# Shaping a nanobody against NusA

How can one small protein match a surface that mixes charged side chains, a polar loop and large aromatic rings? Every polar group it buries gives up water and needs a new partner, while nonpolar surfaces must fit closely. Here that problem is posed by transcription elongation factor NusA from Candidatus Verstraetearchaeota, and the binder is a nanobody.

Target sequence: MVRTPVCYFCAKTGVLCATCQDRLDRGEISDIDIEVSKWFIELENSIPQLKDCTVHKAVLGDGLLVILVSCSRGGSSKVLWNRVSKVLSERKKGVNVRVVEKTSSIKKLVEQIVAPVRVIGANTIWLPDGSWESTLKIPRSEVKRLPAEPRVIEQIVKEISGEVVKLVAV

Starting nanobody: QLQLVESGGGLVQAGGSMRLSCAASRNIDIYVMGWHRQAPGKQRELVAKIDEESAYYADSVKGRFTISRDNTKNTVYLQMNSLKVEDTAVYYCAANEKFEYKTYWGQGTQVTVSS

Backbone model:
Amino acid sequence: MVRTPVCYFCAKTGVLCATCQDRLDRGEISDIDIEVSKWFIELENSIPQLKDCTVHKAVLGDGLLVILVSCSRGGSSKVLWNRVSKVLSERKKGVNVRVVEKTSSIKKLVEQIVAPVRVIGANTIWLPDGSWESTLKIPRSEVKRLPAEPRVIEQIVKEISGEVVKLVAV
Amino acid sequence: QLQLVESGGGLVQAGGSMRLSCAASRNIDIYVMGWHRQAPGKQRELVAKIDEESAYYADSVKGRFTISRDNTKNTVYLQMNSLKVEDTAVYYCAANEKFEYKTYWGQGTQVTVSS
């Protein structure tokens, strides 16, 4: 069974148990996590590969929903997640949906969010306090094909990964 | 949970080389791995870090140190060349899981560079 941030019955019914309600009240999960949990439980019926996967969280910005996943078998499938993202974008009208896998690379994380728009360069600097920031370069000719305004993408990346990124058209 | 064990430290003469190893108790694919050091009386500072695509270095060690990872052995290395007395410190391995904002630390290994 696919693992989700909300328990199966809470996601299926929309009625939260005491534990899930407490997590929602504390901000550990959100309303969009509940909706996404239901979607993945339903999708598993037609896409059995999801049984080996975990949905970690979802972050909704203006016009863009990013869903963070991982699978126990590794060997992510771009084909699988492109297919799932397309199905979910059709369900949530007016919102681009992107399913992305955990990665240690901020460049690869953003590439999954903005696909098929290319990330043609990255510059990462580290700061004296041990943190780092990244500038990611997008072809100017492809900016209009981004799934959301650059600021929305930057905000979602910060919320989902804790990293500060700047998208720069070149 | 994730445990990190450093090895390879010791005494070396200035100008010499040394290789540190950090063994992880589980798969490191999604972690940003790094080396930090703390000299006596100073704050711990980042030396190098590596994700699945790129490595990054403090200015003080650029060109002398190389970080690498072997995900099949869950191990990260720091090759230290042209060592200076100023490199003397306890070296700590770190693993950072960015999506949960959690850092795991090893217990450290002493590196002493004598003139």
């Amino acid at each position: 069974m696919v693992r989700t941030p909300v328990c199966y019955f809470c996601a299926k019914t929309g009625v939260l148990c005491a534990t899930c309600q407490d997590r929602l009240d504390r901000g550990e999960i959100s309303d969009i996590d509940i909706e996404v949990s239901k979607w993945f439980i339903e999708l598993e019926n037609s896409i059995p590969q999801l049984k080996d996967c975990t949905v970690h969280k979802a972050v909704l910005g203006d016009g863009l929903l990013v869903i963070l996943v991982s699978c126990s078998r590794g060997g992510s499938s771009k084909v699988l997640w492109n297919r799932v993202s397309k199905v979910l974008s059709e369900r949530k009208k007016g919102v681009n949906v992107r399913v992305v896998e955990k990665t240690s690379s901020i460049k690869k994380l953003v590439e999954q969010i903005v696909a098929p728009v290319r990330v043609i360069g990255a510059n990462t600097i580290w700061l004296p306090d041990g943190s780092w920031e990244s500038t990611l370069k997008i072809p100017r000719s492809e900016v209009k094909r981004l799934p959301a305004e650059p600021r929305v993408i930057e905000q979602i990346v910060k919320e989902i990964s804790g990293e500060v990124v700047k998208l720069v058209a070149v | 949970q994730l445990q990190l064990v450093e090895s390879g430290g010791g005494l070396v003469q200035a100008g010499g080389s040394m290789r540190l190893s950090c063994a992880a108790s589980r798969n490191i694919d999604i972690y940003v791995m790094g080396w930090h050091r703390q000299a006596p009386g100073k704050q711990r500072e980042l030396v190098a870090k590596i994700d699945e695509e790129s490595a990054y270095y403090a200015d003080s060690v650029k060109g002398r140190f190389t970080i690498s990872r072997d995900n099949t052995k869950n191990t990260v290395y720091l090759q230290m060349n042209s060592l200076k007395v100023e490199d003397t410190a306890v070296y700590y391995c770190a693993a950072n899981e960015k999506f949960e904002y959690k850092t795991y630390w090893g217990q450290g290994t002493q590196v002493t560079v004598s003139s």

All structures and effects described here come from computation, not from experiment. Residues are numbered sequentially along each chain, not by an antibody scheme. NusA residues are always marked as the target's, and the rest belong to the binder. Each mutant is compared with the incumbent, the best design so far.

## The CDR2 face

What happens when E52Q replaces an acid with its amide?

Result: The change is predicted to destabilize the complex. E52 forms a salt bridge with target K108 and hydrogen bonds with target T103 and S104. The mutant cannot be placed reliably, so the lost charge is only a plausible cause.

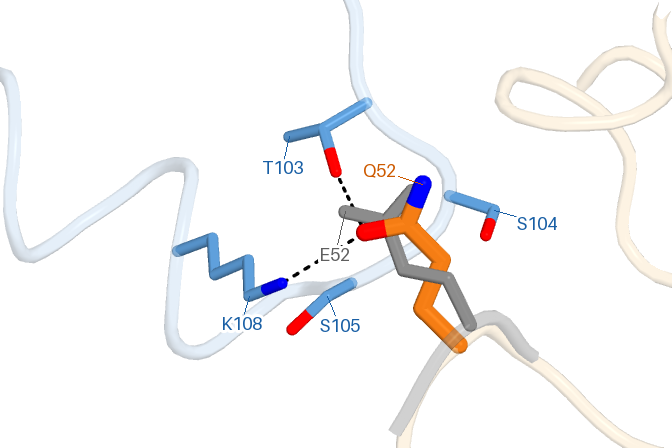
E52Q beside target T103, S104, S105 and K108, with the old side chain gray, the new one orange and target residues blue. Each close-up shows one of several predicted models, with close polar atoms joined by dashes; a bond that most other predictions lack is treated as absent in the text.

And if D51E keeps a charge but adds one carbon?

Result: This mutant is less likely to bind, by the model. D51 fits against target S104 and S105, whereas the glutamate version yields no trustworthy structure. Charge alone seems insufficient here.

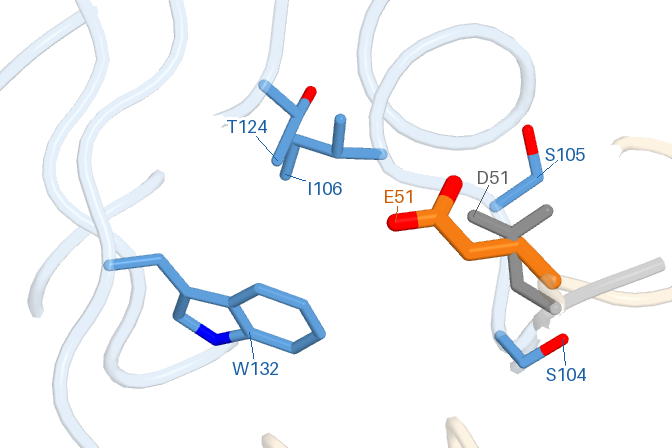
D51E with target S104, S105, I106, T124 and W132.

What does Y56N do, trading a ring for a small amide?

Result: It is predicted to be beneficial, and the mutant becomes the incumbent. Y56 lies against target T124 and W126, and N56 keeps only the tryptophan contact. Elsewhere, E53 gains a hydrogen bond to target S105 and Y101 meets target S161, so the smaller residue may let the binder settle better.

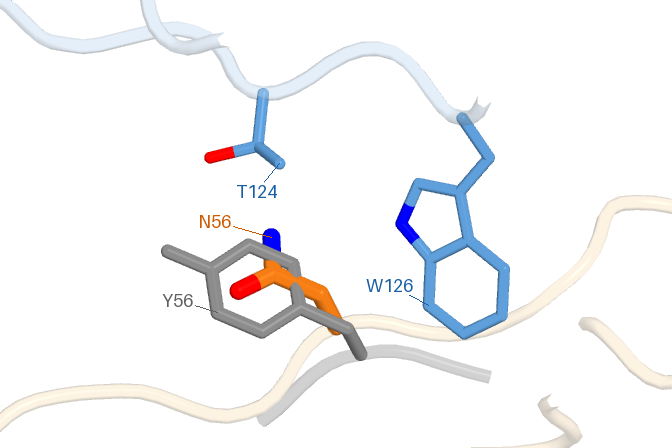
Y56N beside target T124 and W126.

## The edge of CDR3

How does Y101K, from aromatic to positively charged, fare?

Result: The change is predicted to stabilize the complex and is carried forward with Y56N. Both residues hydrogen-bond to the backbone of target E159, but lysine gives up the packing against target S161 and G162. These contacts do not explain the gain.

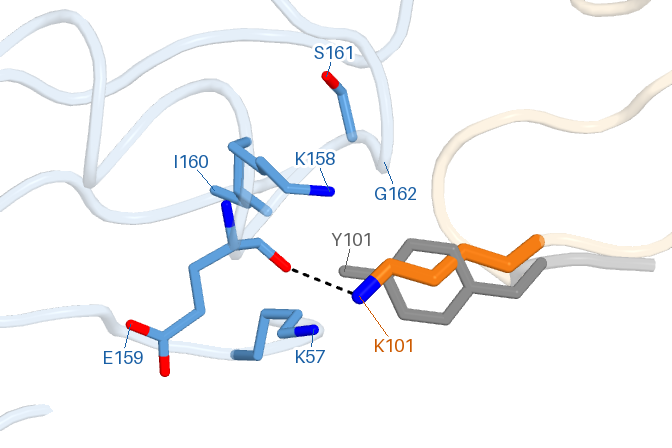
Y101K with target K57 and the stretch from K158 to G162.

## Around the target's serine loop

What if D51T puts a neutral, branched residue at position 51?

Result: It is predicted to be strongly deleterious. Threonine touches target S104 but no longer S105. Neighbouring E52 also loses a hydrogen bond to target S104 and its packing against target S105 and K108, which suggests that aspartate helps position this part of CDR2.

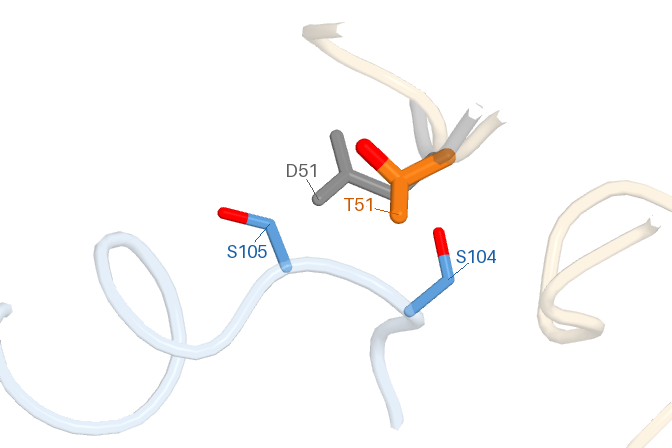
D51T beside target S104 and S105.

CDR3 reaches the same loop, so what follows from K98L?

Result: The model makes binding less likely. K98 hydrogen-bonds to the backbone of target S104, rests against target S161 and forms a salt bridge with target E163. Leucine contacts target S104, I106 and E163, but its hydrocarbon side chain can supply neither polar bond.

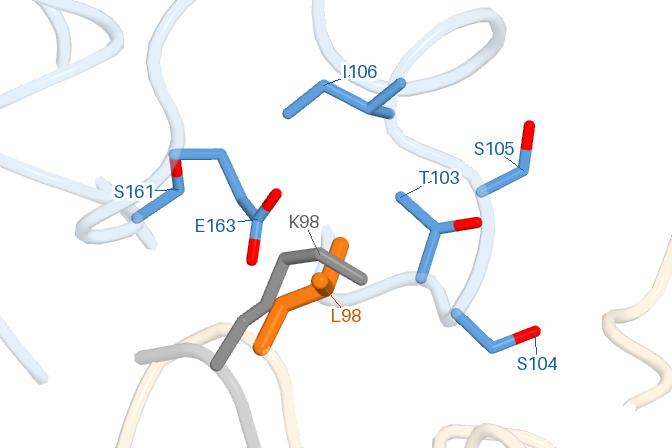
K98L with target S104, I106, S161 and E163.

## The nonpolar patches

What comes of placing a ring near a target tryptophan with A58Y?

Result: The change is predicted to be neutral and is not kept. A58 already sits against target W126, and the much larger tyrosine only grazes it.

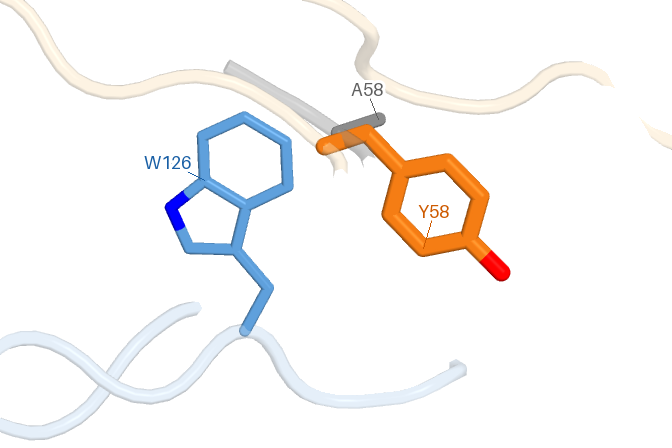
A58Y beside target W126.

How does the site respond when F99L swaps one hydrophobic residue for another?

Result: The swap is predicted to destabilize the complex greatly. F99 nestles among target L68, K102, L109 and S161. No reliable arrangement emerges with leucine, which may be too small to fill that space.

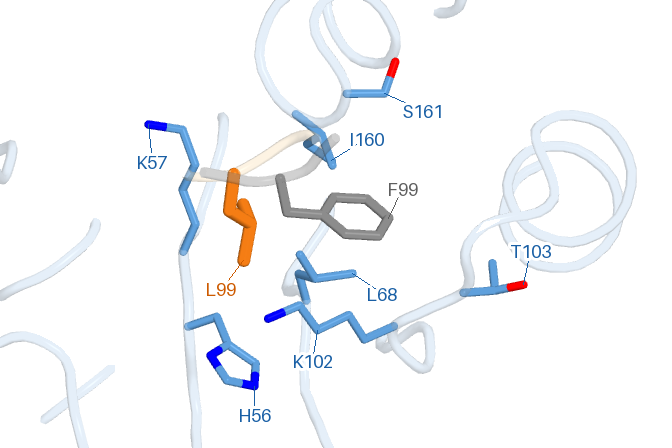
F99L with target K57, L68, K102, I160 and S161.

What about the longer, more flexible side chain of F99M?

Result: This mutant is far less likely to bind, by the model, and its placement is also uncertain. Together, the two changes suggest that the patch around target L68 and L109 needs the bulk and flatness of a ring as well as hydrophobicity.

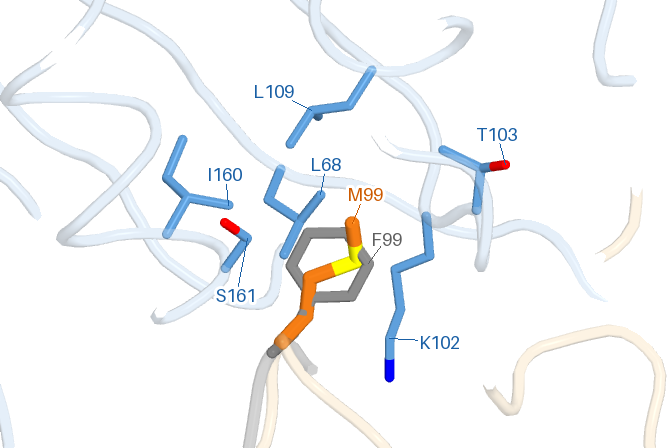
F99M with target L68, K102, L109, I160 and S161.

## The charges of CDR3

What does K98Y do, offering a ring tipped with a hydroxyl?

Result: It is predicted to be very harmful. Tyrosine keeps a hydrogen bond to the backbone of target S104 but loses the salt bridge to target E163 and the contact with target S161. F99 also parts from target L109, so the added bulk may disturb that neighbour.

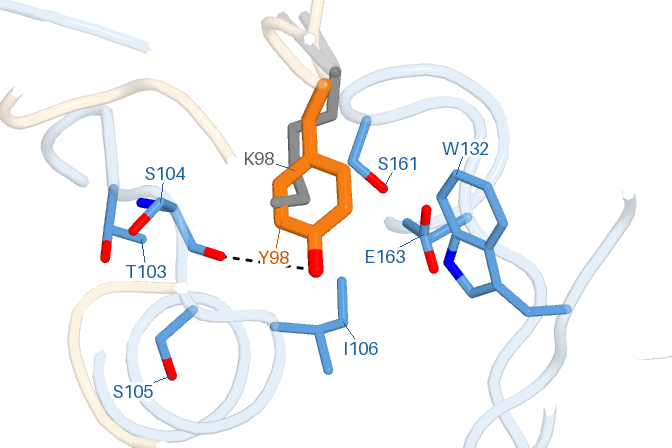
K98Y with target S104, W132, S161 and E163.

And the branched hydrocarbon of K98I?

Result: The change is predicted to be deleterious. Isoleucine preserves the packing against target S161 and E163, and E97 gains packing against target K102, but both of lysine's polar bonds disappear. All three replacements lack the salt bridge, which points to the value of a positive charge here.

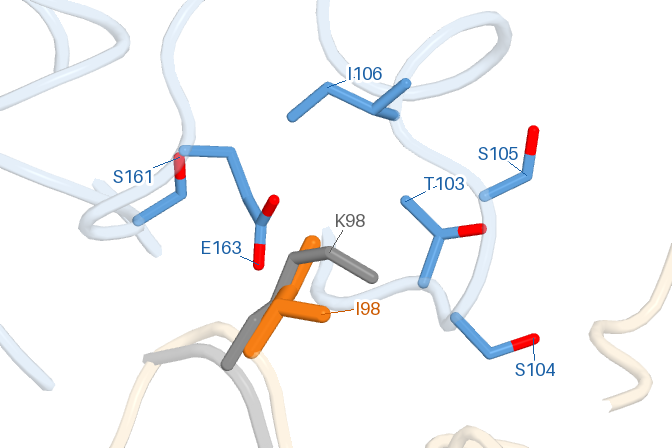
K98I with target S104, S161 and E163.

What happens when E97Q neutralizes the adjacent acid?

Result: It is predicted to destabilize the complex. The salt bridge to target K102 fades to a marginal contact. N56 also loses its packing against target W126, and K98 against target E163, so the cost may extend beyond one charge pair.

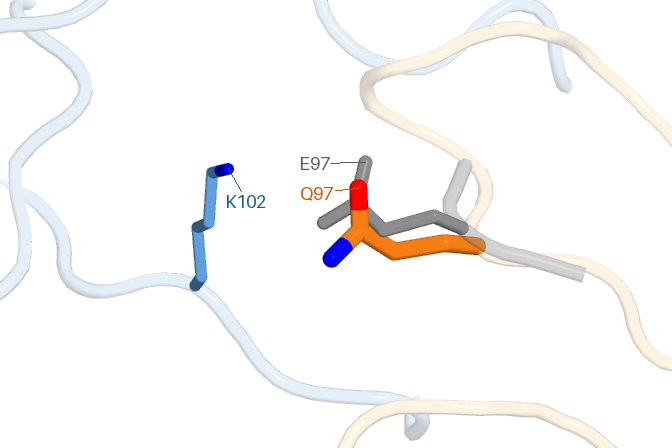
E97Q beside target K102.

## Between the serine loop and the tryptophans

How does D51L, similar in shape but nonpolar, compare?

Result: Binding becomes much less likely, by the model. Leucine leaves target S104 and S105 for target W126 and W132. K49 and S54 gain hydrogen bonds to target G130 and W126 respectively, but V32, L46 and K49 lose existing packing. The new contacts apparently fail to repay the disruption.

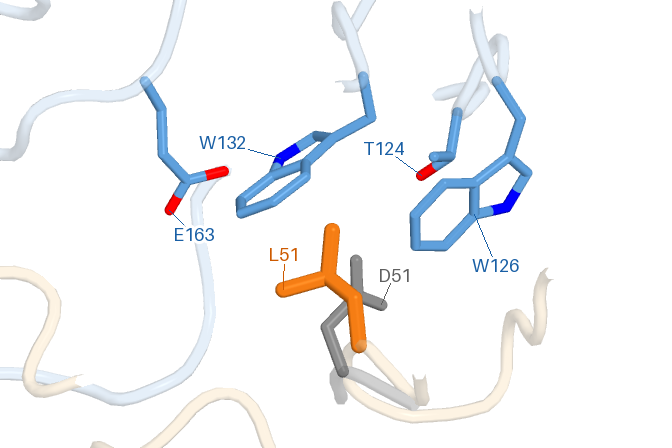
D51L, with the old binder laid onto the new pose, near target T124, W126, W132 and E163.

What follows when N96Y enlarges a CDR3 residue?

Result: The change is predicted to be helpful and joins Y56N and Y101K in the incumbent. N96 has no consistent partner, whereas tyrosine lies against target W132, probably covering exposed aromatic surface. E97 loses its salt bridge to target K102, so that pair appears dispensable in this setting.

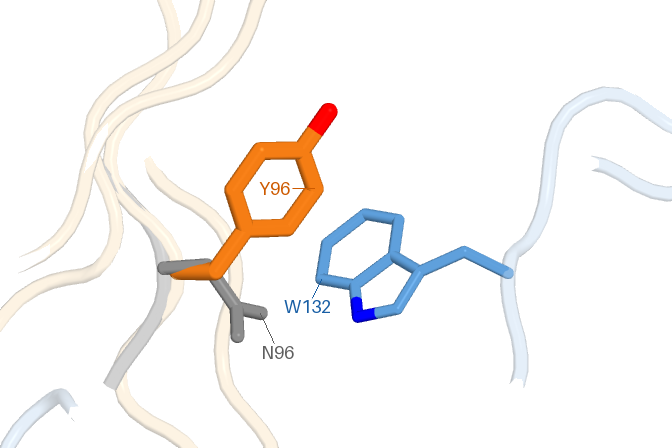
N96Y beside target W132.

## The acids of CDR1 and CDR2

What is the effect of D29H in CDR1?

Result: It is predicted to be harmless but no better, so the incumbent stays. Position 29 hydrogen-bonds to target S104 through its own backbone, which histidine does too. E52 loses a hydrogen bond to that serine at no evident cost.

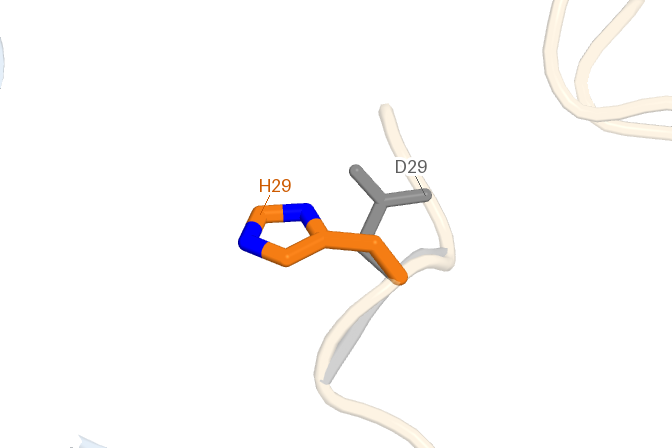
D29H, with no target residue near enough to be drawn.

What if E53Y exchanges an acid for a ring?

Result: The exchange is predicted to be neutral and is not retained. Tyrosine still lies against target S105 and K108, without the hydrogen bond to the serine. E52 loses its packing against both and its salt bridge. The contacts leave unclear why these losses are tolerated.

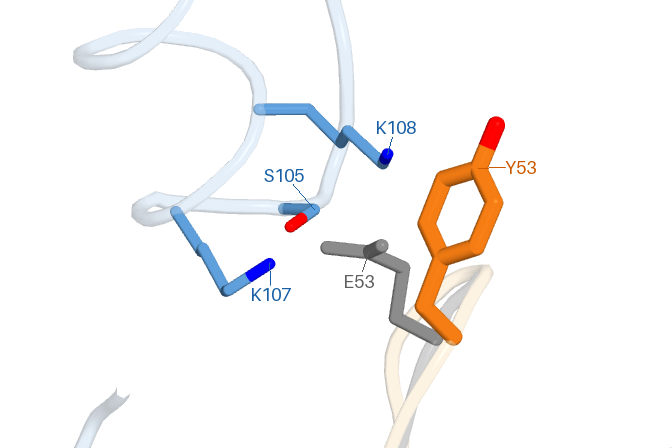
E53Y with target S105, K107 and K108.

How does the same kind of exchange play out in D51Y?

Result: It is predicted to be highly deleterious. The binder shifts, and tyrosine packs against target W126, W132 and E163 while hydrogen-bonding to target E163 and the backbone of target S104. E52 loses its bond to target T103, and L46 its contact with target W126. A residue can gain contacts while the interface as a whole suffers.

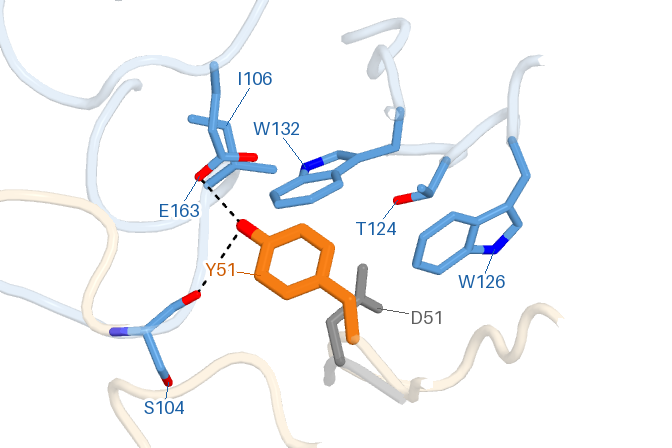
D51Y, with the old binder laid onto the new pose, near target S104, W126, W132 and E163.

What does a small hydroxyl side chain do in D29S?

Result: This mutant is about as likely to bind as the incumbent, by the model, and is not adopted. The backbone hydrogen bond to target S104 persists, consistent with the side chain mattering little.

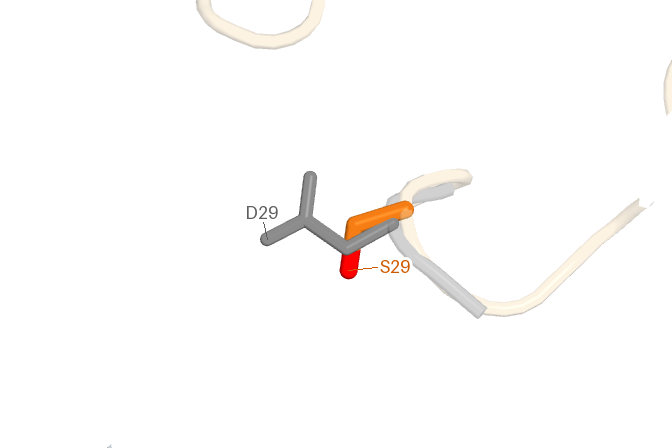
D29S, with no target residue close enough to appear.

## The whole interface

The best design carries Y56N, N96Y and Y101K. Its interface is modelled with confidence, and it is predicted to be far more likely to bind than the start.

Final nanobody: QLQLVESGGGLVQAGGSMRLSCAASRNIDIYVMGWHRQAPGKQRELVAKIDEESANYADSVKGRFTISRDNTKNTVYLQMNSLKVEDTAVYYCAAYEKFEKKTYWGQGTQVTVSS

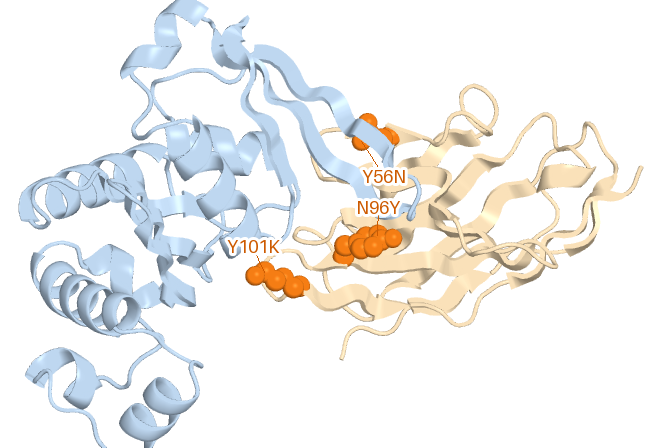
The final complex, with the target pale blue, the binder pale orange and the side chains that differ from the start as orange spheres.

What, then, does this target want? The predictions favor a short aspartate at binder position 51 against target S104 and S105, and a glutamate at 52 to bond with that loop and target K108. In CDR3, they favor a lysine at 98 linking target S104 and E163, and a phenylalanine at 99 against target L68 and L109.

Around this core, the model prefers tyrosine at 96 against target W132, and asparagine at 56 and lysine at 101 over tyrosines. Glutamate is favored over glutamine at 97, at least before Y96 is present. Binder positions 29, 53 and 58 tolerate the changes tried without benefiting.

The predictions argue against lengthening or neutralizing D51, removing the charge of E52 or K98, and replacing the ring of F99 with a nonaromatic chain.